The most distinctive residue of this site is an arginine, the only positive charge in a surface that is otherwise mostly greasy or neutral. It belongs to the methylated-DNA--protein-cysteine methyltransferase of Helicobacter, a DNA-repair enzyme, and the binder is a 63-residue helical miniprotein. All structures and binding effects here are computed, and none has been tested by experiment.

Target sequence: MQGGVYTLQWDKDFLHFGIYEQNGYITRIEYNPNPLALAESQKTPLSNECANELQGYFAGELCSFNVPILPQGSAFELRVWRALCEIPYGEVKSYKDIAKAINAPRASRAVGNANHHNPLMILIPCHRVVHSNGTLGGYALGLEFKAKLLGLEQRFATKRR

Starting binder: MKEYKKAIKRVLKQVGFPKRYSKALEKIVERFLKKSPNMSPTVFEFLFLLEAAEELEKLEKKE

The arginine is target Arg82, on a helix with Leu78, Trp81 and Cys85. Beside it lie Tyr25 on a strand and a loop running from Ser64 to Pro71. In the starting model, the binder's third helix covers most of this: Thr42 bonds to the loop, Phe46 fills a greasy patch, and Glu54 pairs with Arg82. Helix 1 adds Arg10 and Gln14, near Pro68 and Tyr25. Each trial below alters the parent sequence, meaning the best design so far.

Trial 1 applies Q14L/F46L. Binder Gln14, on helix 1, packs against target Tyr25; binder Phe46, on helix 3, sits among target Ile69, Pro71, Leu78 and Cys85. What do two leucines do here?

Result: computed binding goes far down, and the parent sequence stays. The model no longer places the binder with confidence, so there are no new contacts to read. Leucine is smaller than phenylalanine and lacks its aromatic ring, so a poorly filled patch is a likely contributor, though the two replacements are not separated.

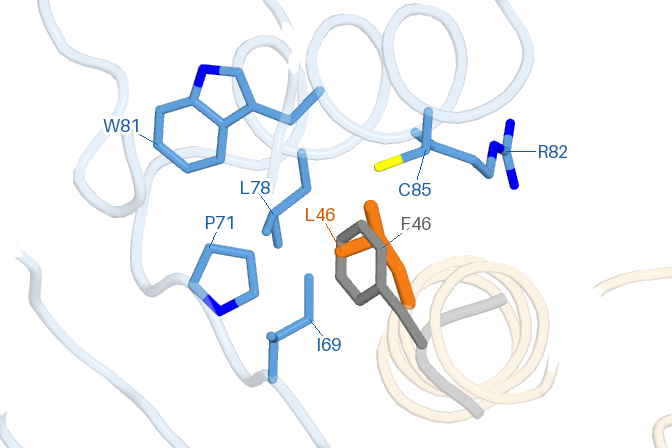
Close-up of F46L, with the old side chain gray, the new one orange and target residues Ile69, Pro71, Leu78, Trp81, Arg82 and Cys85 blue. Each close-up shows one of several predicted models, with close polar atoms joined by dashes; the text counts only contacts that most of the models share.

Trial 2 applies Q14E/L50I/E54K. Gln14 touches target Tyr25, Leu50 rests on target Arg82, and Glu54 forms a salt bridge with that same arginine. How does the interface take a new acid on helix 1, a reshaped greasy residue and a reversed charge?

Result: far down goes computed binding, and the parent sequence is kept. No reliable placement comes out of the model. The reversed charge is the natural suspect, since Lys54 would repel Arg82 where Glu54 attracted it, but the trial cannot isolate it.

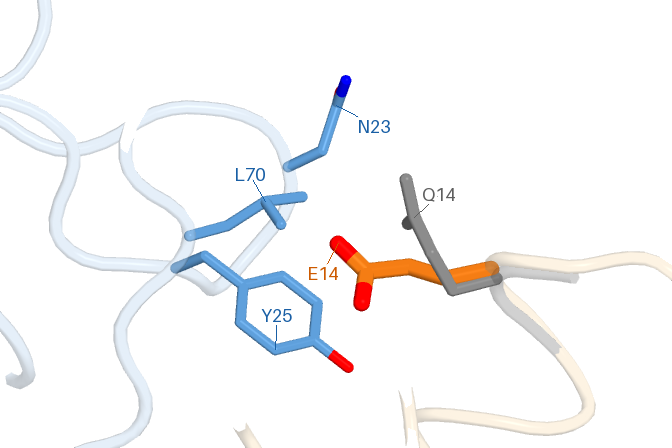
Close-up of Q14E, the variant laid onto the earlier design's pose, with target residues Asn23, Tyr25 and Leu70.

Trial 3 applies L47E/E54I. Binder Leu47 lies against target Arg82 and Glu86, while Glu54 holds its salt bridge to Arg82. Can the acid move from position 54 to position 47?

Result: computed binding again goes far down, with no change of parent. The binder's position becomes uncertain. One possible reason is that Glu47 brings a negative charge close to target Glu86, which is also negative.

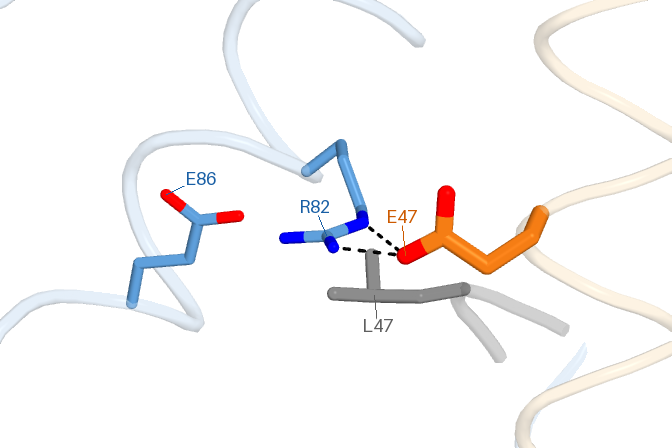
Close-up of L47E, with target residues Arg82 and Glu86.

Trial 4 applies S40M/T42F/E45S. Ser40 touches target Ser64. Thr42 is the loop's main partner: its backbone pairs with that of Phe65, and its side chain bonds to the backbone of Phe65, Asn66 and Val67. Glu45 hydrogen-bonds to Tyr25 and leans on Pro68. What follows when all three change?

Result: the drop in computed binding is large, and the parent sequence stands. The model settles on no dependable arrangement. Phenylalanine has no polar side-chain group with which to replace threonine's bonds, and it is much bulkier; that probably matters, although three contact residues change together.

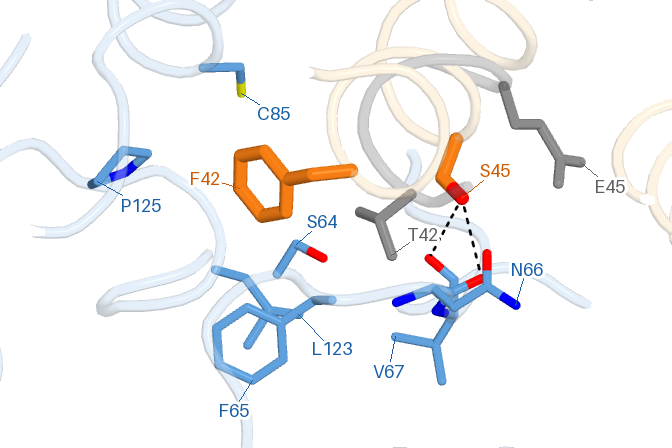
Close-up of T42F and E45S, with target residues Ser64, Phe65, Asn66, Val67, Cys85, Leu123 and Pro125.

Trial 5 applies L47N/E51D. Leu47 packs on target Arg82 and Glu86, and Glu51, one turn further along helix 3, only grazes Arg82. What does a polar amide do at 47, with a shorter acid at 51?

Result: computed binding goes up, and this design becomes the parent sequence. Asn47 now hydrogen-bonds to Arg82, and Asp51 forms a salt bridge with it. Phe46 gains contact with Arg82 as well, while Leu50 and Glu54 let go of it. Polar and negative groups suit a positive arginine, which likely explains the gain, shared between the two replacements.

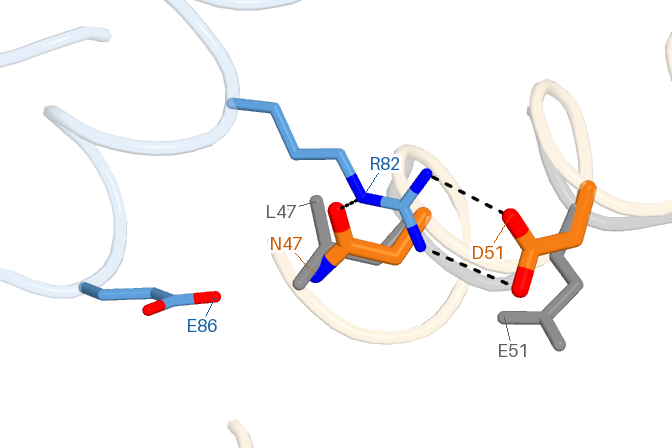
Close-up of L47N and E51D, with target residues Arg82 and Glu86.

Trial 6 applies F17Y/E45S. Phe17 is in the loop after helix 1 and has no steady contact with the target; Glu45 hydrogen-bonds to target Tyr25 and packs on it. Does the interface need that glutamate?

Result: computed binding falls a long way, and the parent sequence is unchanged. The binder cannot be placed with confidence. Losing the bond to Tyr25 may play a part, but Phe17 could matter to the binder's own fold, and the contacts do not settle which replacement is to blame.

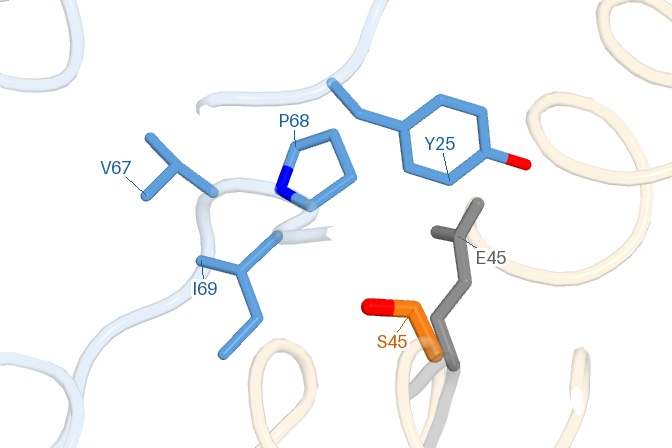
Close-up of E45S, with target residues Tyr25, Val67, Pro68 and Ile69.

Trial 7 applies V11G/Q14V/F32Y. The backbone of Val11 hydrogen-bonds to target Tyr25, Gln14 packs on Tyr25 and Leu70, and Phe32, on helix 2, just brushes Arg82. What happens when the two helix 1 positions are trimmed and Phe32 gains a hydroxyl?

Result: computed binding goes down, less steeply than in the earlier failures, and the parent sequence remains. Gly11 loses the backbone bond and hardly meets Tyr25; Val14 keeps Tyr25 but not Leu70; Tyr32 still only brushes Arg82, and Leu50 returns to it. Glycine makes a helix more flexible, which may be why the backbone bond goes.

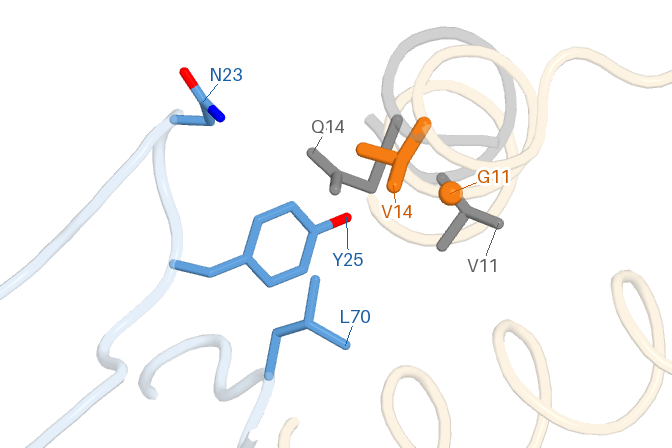
Close-up of Q14V and V11G, with target residues Asn23, Tyr25 and Leu70.

Trial 8 applies V11A/S36A/E55L. Val11 offers its backbone to target Tyr25; Ser36, on helix 2, and Glu55, on helix 3, have no steady target contact. What do two alanines and a leucine change?

Result: computed binding goes up, and these three replacements join the parent sequence. Ala11 keeps the backbone bond to Tyr25, and positions 36 and 55 remain clear of the target. The contacts therefore do not explain the gain; an effect on the binder's own helices is possible but not shown.

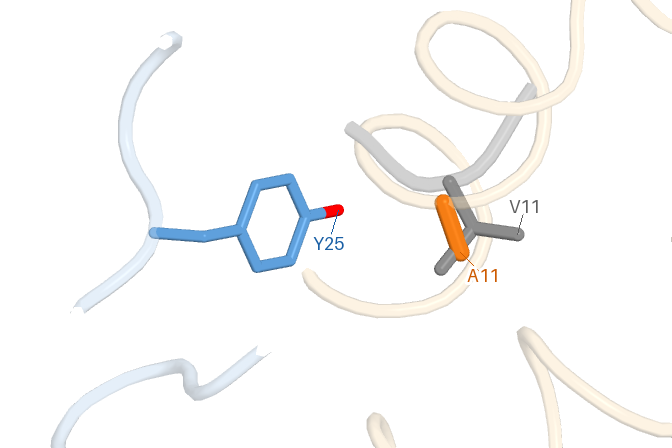
Close-up of V11A, with target residue Tyr25.

Trial 9 applies Q14V/V43T/L49V. Gln14 and Leu49 both pack on target Tyr25 and Leu70, and Val43 sits against Cys85. Do these modest changes of size and polarity matter?

Result: computed binding stays level, and the parent sequence is retained. All three new side chains touch the same target residues as the old ones, which fits the flat outcome.

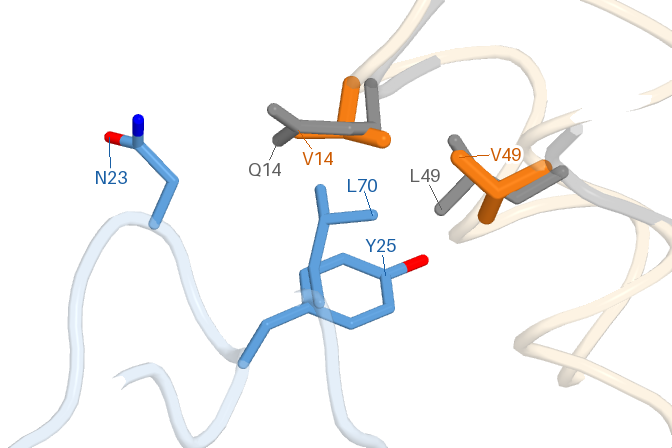
Close-up of Q14V and L49V, with target residues Asn23, Tyr25 and Leu70.

Trial 10 applies R10I/N47E/D51E. Arg10 packs on target Tyr25 and Pro68, and its backbone bonds to Tyr25. Asn47 hydrogen-bonds to Arg82, and Asp51 forms a salt bridge with it. Would more acid near Arg82, and less charge on helix 1, help?

Result: computed binding goes far down, and the parent sequence holds. No trustworthy pose is found. D51E preserves the negative charge, so charge at 51 alone cannot account for the loss; the three replacements are otherwise inseparable.

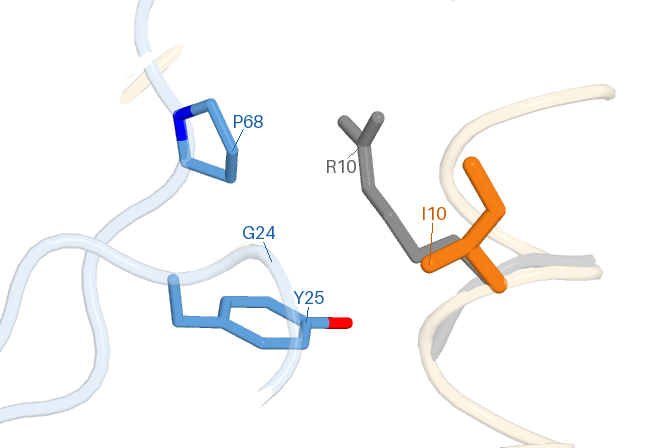
Close-up of R10I, the variant laid onto the earlier design's pose, with target residues Gly24, Tyr25 and Pro68.

Trial 11 applies Q14E/F46M/D51R. Gln14 packs on target Tyr25 and Leu70; Phe46 reaches Ile69, Pro71, Leu78, Arg82 and Cys85; Asp51 is paired with Arg82. What if the ring becomes a flexible chain and the acid a base?

Result: a large fall in computed binding leaves the parent sequence in place. The modelled complex loses its definition. Arg51 would set one positive charge against another at Arg82, a plausible cause, though the other two contact residues change too.

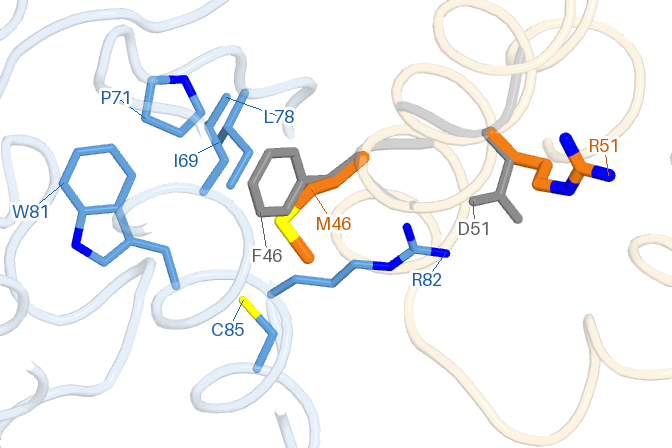
Close-up of F46M and D51R, the variant laid onto the earlier design's pose, with target residues Ile69, Pro71, Leu78, Trp81, Arg82 and Cys85.

Trial 12 applies R10W/Q14L/V43F. Arg10 touches target Tyr25 and Pro68, Gln14 touches Tyr25 and Leu70, and Val43 touches Cys85. Can larger greasy groups cover more of the site?

Result: computed binding goes far down, so the parent sequence carries on. This time a pose is predicted, but it has shifted. Trp10 meets Asn23 and Tyr25, Leu14 meets Leu70 and Gln72, and Phe43 meets Arg82 and Cys85. The backbone bonds from Ala11 to Tyr25 and from Thr42 to Phe65 are gone. The added bulk probably pushes the binder out of its place.

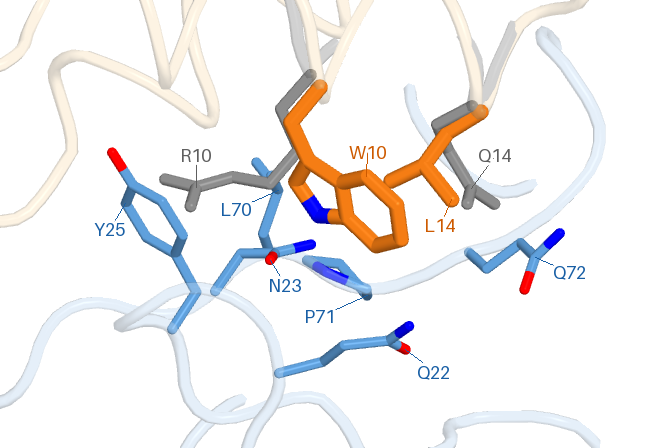
Close-up of R10W and Q14L, the old binder laid onto the new pose, with target residues Gln22, Asn23, Tyr25, Leu70, Pro71 and Gln72.

Trial 13 applies Q14S/E45A. Gln14 packs on target Tyr25 and Leu70, and Glu45 both bonds to and packs on Tyr25. What happens when both side chains are cut short?

Result: computed binding drops heavily, and the parent sequence stays. Ser14 scarcely reaches Tyr25, and Ala45 has no steady contact at all. Both side chains are probably too small to cover the tyrosine.

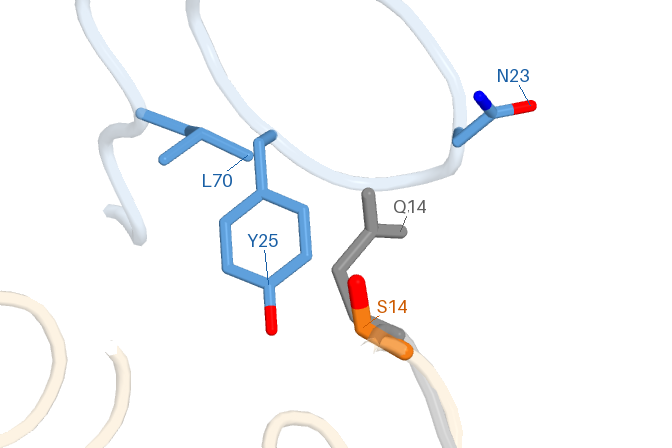
Close-up of Q14S, with target residues Asn23, Tyr25 and Leu70.

Trial 14 applies E45S/L49V/A53R. Glu45 bonds to target Tyr25, Leu49 packs on Tyr25 and Leu70, and Ala53 has no steady contact. How does this mixture of a shorter polar residue, a trimmed greasy one and a new positive charge fare?

Result: computed binding goes up, and the design becomes the parent sequence. Ser45 now sits on Pro68 instead of Tyr25, Val49 keeps both of its partners, and Arg53 merely grazes Leu78. These contacts do not account for the gain. They do show that the bond from Glu45 to Tyr25 is dispensable in this combination.

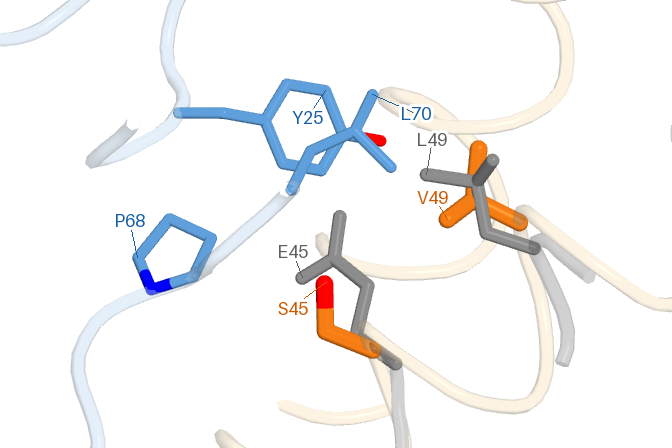
Close-up of L49V and E45S, with target residues Tyr25, Pro68 and Leu70.

Trial 15 applies Q14V/V29S/N38K. Gln14 packs on target Tyr25 and Leu70, while Val29 and Asn38, both on helix 2, have no steady target contact. Does anything here register?

Result: computed binding is essentially unmoved, and the parent sequence is kept. Val14 retains Tyr25 but gives up Leu70, Arg10 picks up Gly24, and positions 29 and 38 stay off the target. Valine is still large enough to cover part of the tyrosine, which may be sufficient.

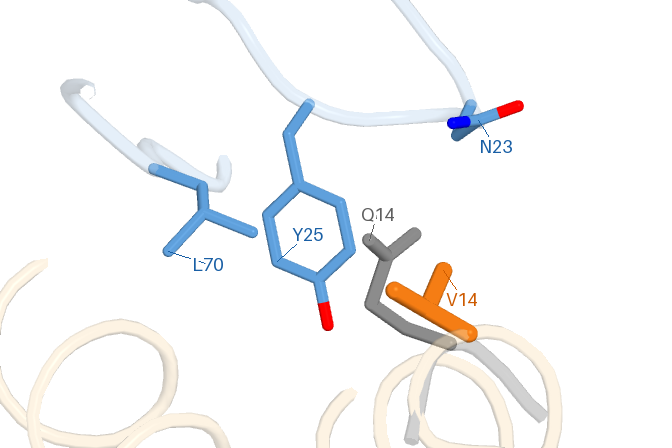
Close-up of Q14V, with target residues Asn23, Tyr25 and Leu70.

Trial 16 applies Q14A/Y21F/S45V. Gln14 packs on target Tyr25 and Leu70, Tyr21 is a loop residue without steady contact, and Ser45 rests on Pro68. What does a smaller residue at 14 do alongside a greasier one at 45?

Result: computed binding goes far down, and the parent sequence survives. Ala14 keeps only Tyr25, Val45 touches Tyr25 and Pro68, and Arg10 loses its packing on Tyr25. Alanine's small size may weaken the helix 1 contact, but the modest contact changes do not fully explain so large a fall.

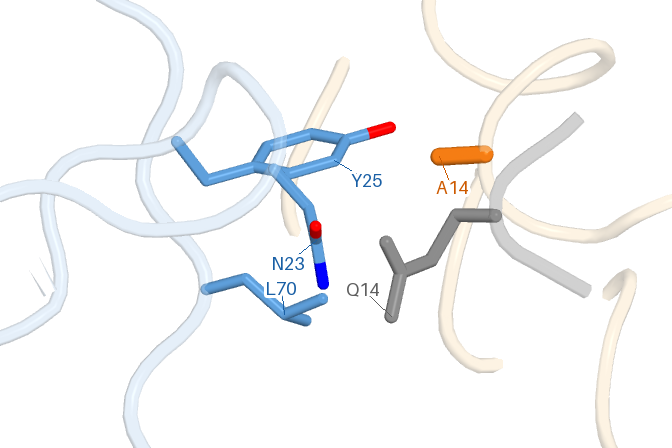
Close-up of Q14A, with target residues Asn23, Tyr25 and Leu70.

Trial 17 applies Q14V/K62A. Gln14 has its usual place on target Tyr25 and Leu70; Lys62, near the end of helix 3, has no steady contact. Is either side chain needed?

Result: no real change in computed binding, and the parent sequence remains. Val14 holds Tyr25 without Leu70, and Ala62 stays away from the target, consistent with a small effect.

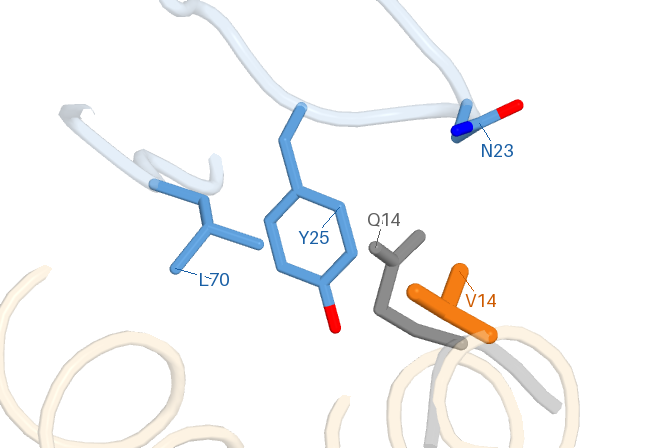
Close-up of Q14V, with target residues Asn23, Tyr25 and Leu70.

Trial 18 applies T42Y/S45F/N47W. Thr42 makes its bonds to the target loop at Phe65, Asn66 and Val67; Ser45 packs on Pro68; Asn47 hydrogen-bonds to Arg82. Can three aromatic residues take over?

Result: computed binding goes far down, and the parent sequence is not replaced. The model gives no firm position for the binder. All three newcomers are much bulkier than what they replace, so crowding is likely, without showing which one does the most harm.

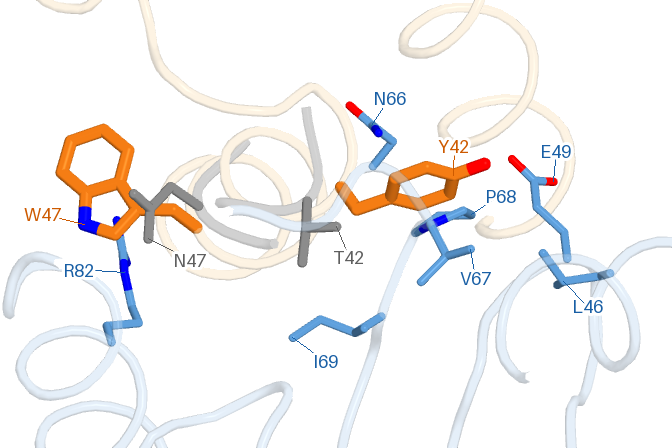
Close-up of T42Y and N47W, the variant laid onto the earlier design's pose, with target residues Leu46, Glu49, Asn66, Val67, Pro68, Ile69 and Arg82.

The overall best is the design from trial 14, predicted to bind far better than the start. It carries V11A/S36A/E45S/L47N/L49V/E51D/A53R/E55L.

Final binder: MKEYKKAIKRALKQVGFPKRYSKALEKIVERFLKKAPNMSPTVFSFNFVLDARELLEKLEKKE

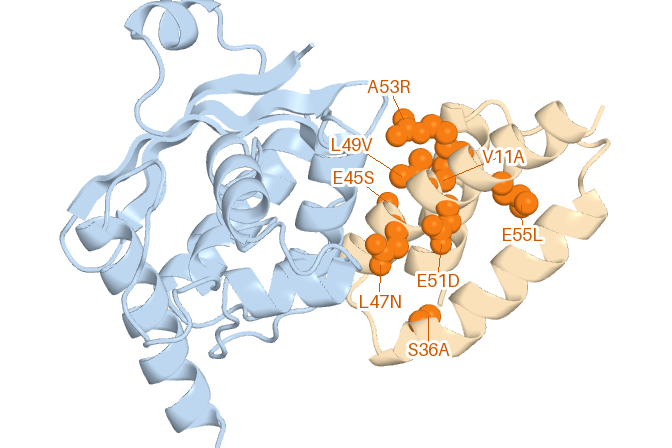
The whole final complex, target pale blue and binder pale orange, with the side chains that differ from the start as orange spheres.

What does this target want from a binder? For Arg82, the predictions favor a neutral polar residue at binder position 47 and an acid at 51, the pair that arrives together as asparagine and aspartate. Glutamate or tryptophan at 47, and arginine or glutamate at 51, appear only in designs that fall far.

For the loop from Phe65 to Val67, they favor keeping Thr42, small and able to hydrogen-bond; both trials with an aromatic there fail badly. For the greasy patch around Ile69, Pro71, Leu78 and Cys85, they favor Phe46, since leucine and methionine each coincide with a large loss. Next to Cys85, valine or threonine at 43 is tolerated, while phenylalanine comes with a shifted pose.

Around Tyr25 and Leu70, the predictions favor a medium-sized side chain at 14. Glutamine serves, and valine is neutral in three trials out of four, the exception also carrying V11G. Alanine, serine, leucine and glutamate there all accompany large losses. Valine works at 49, Arg10 is best left alone, and position 11 should keep its backbone bond, as alanine does and glycine does not. Position 45 is the least settled: serine occurs in two poor designs and in the best one, so its value seems to depend on its companions. Nearly all these lessons come from replacements made together, so they are leads to test singly rather than rules.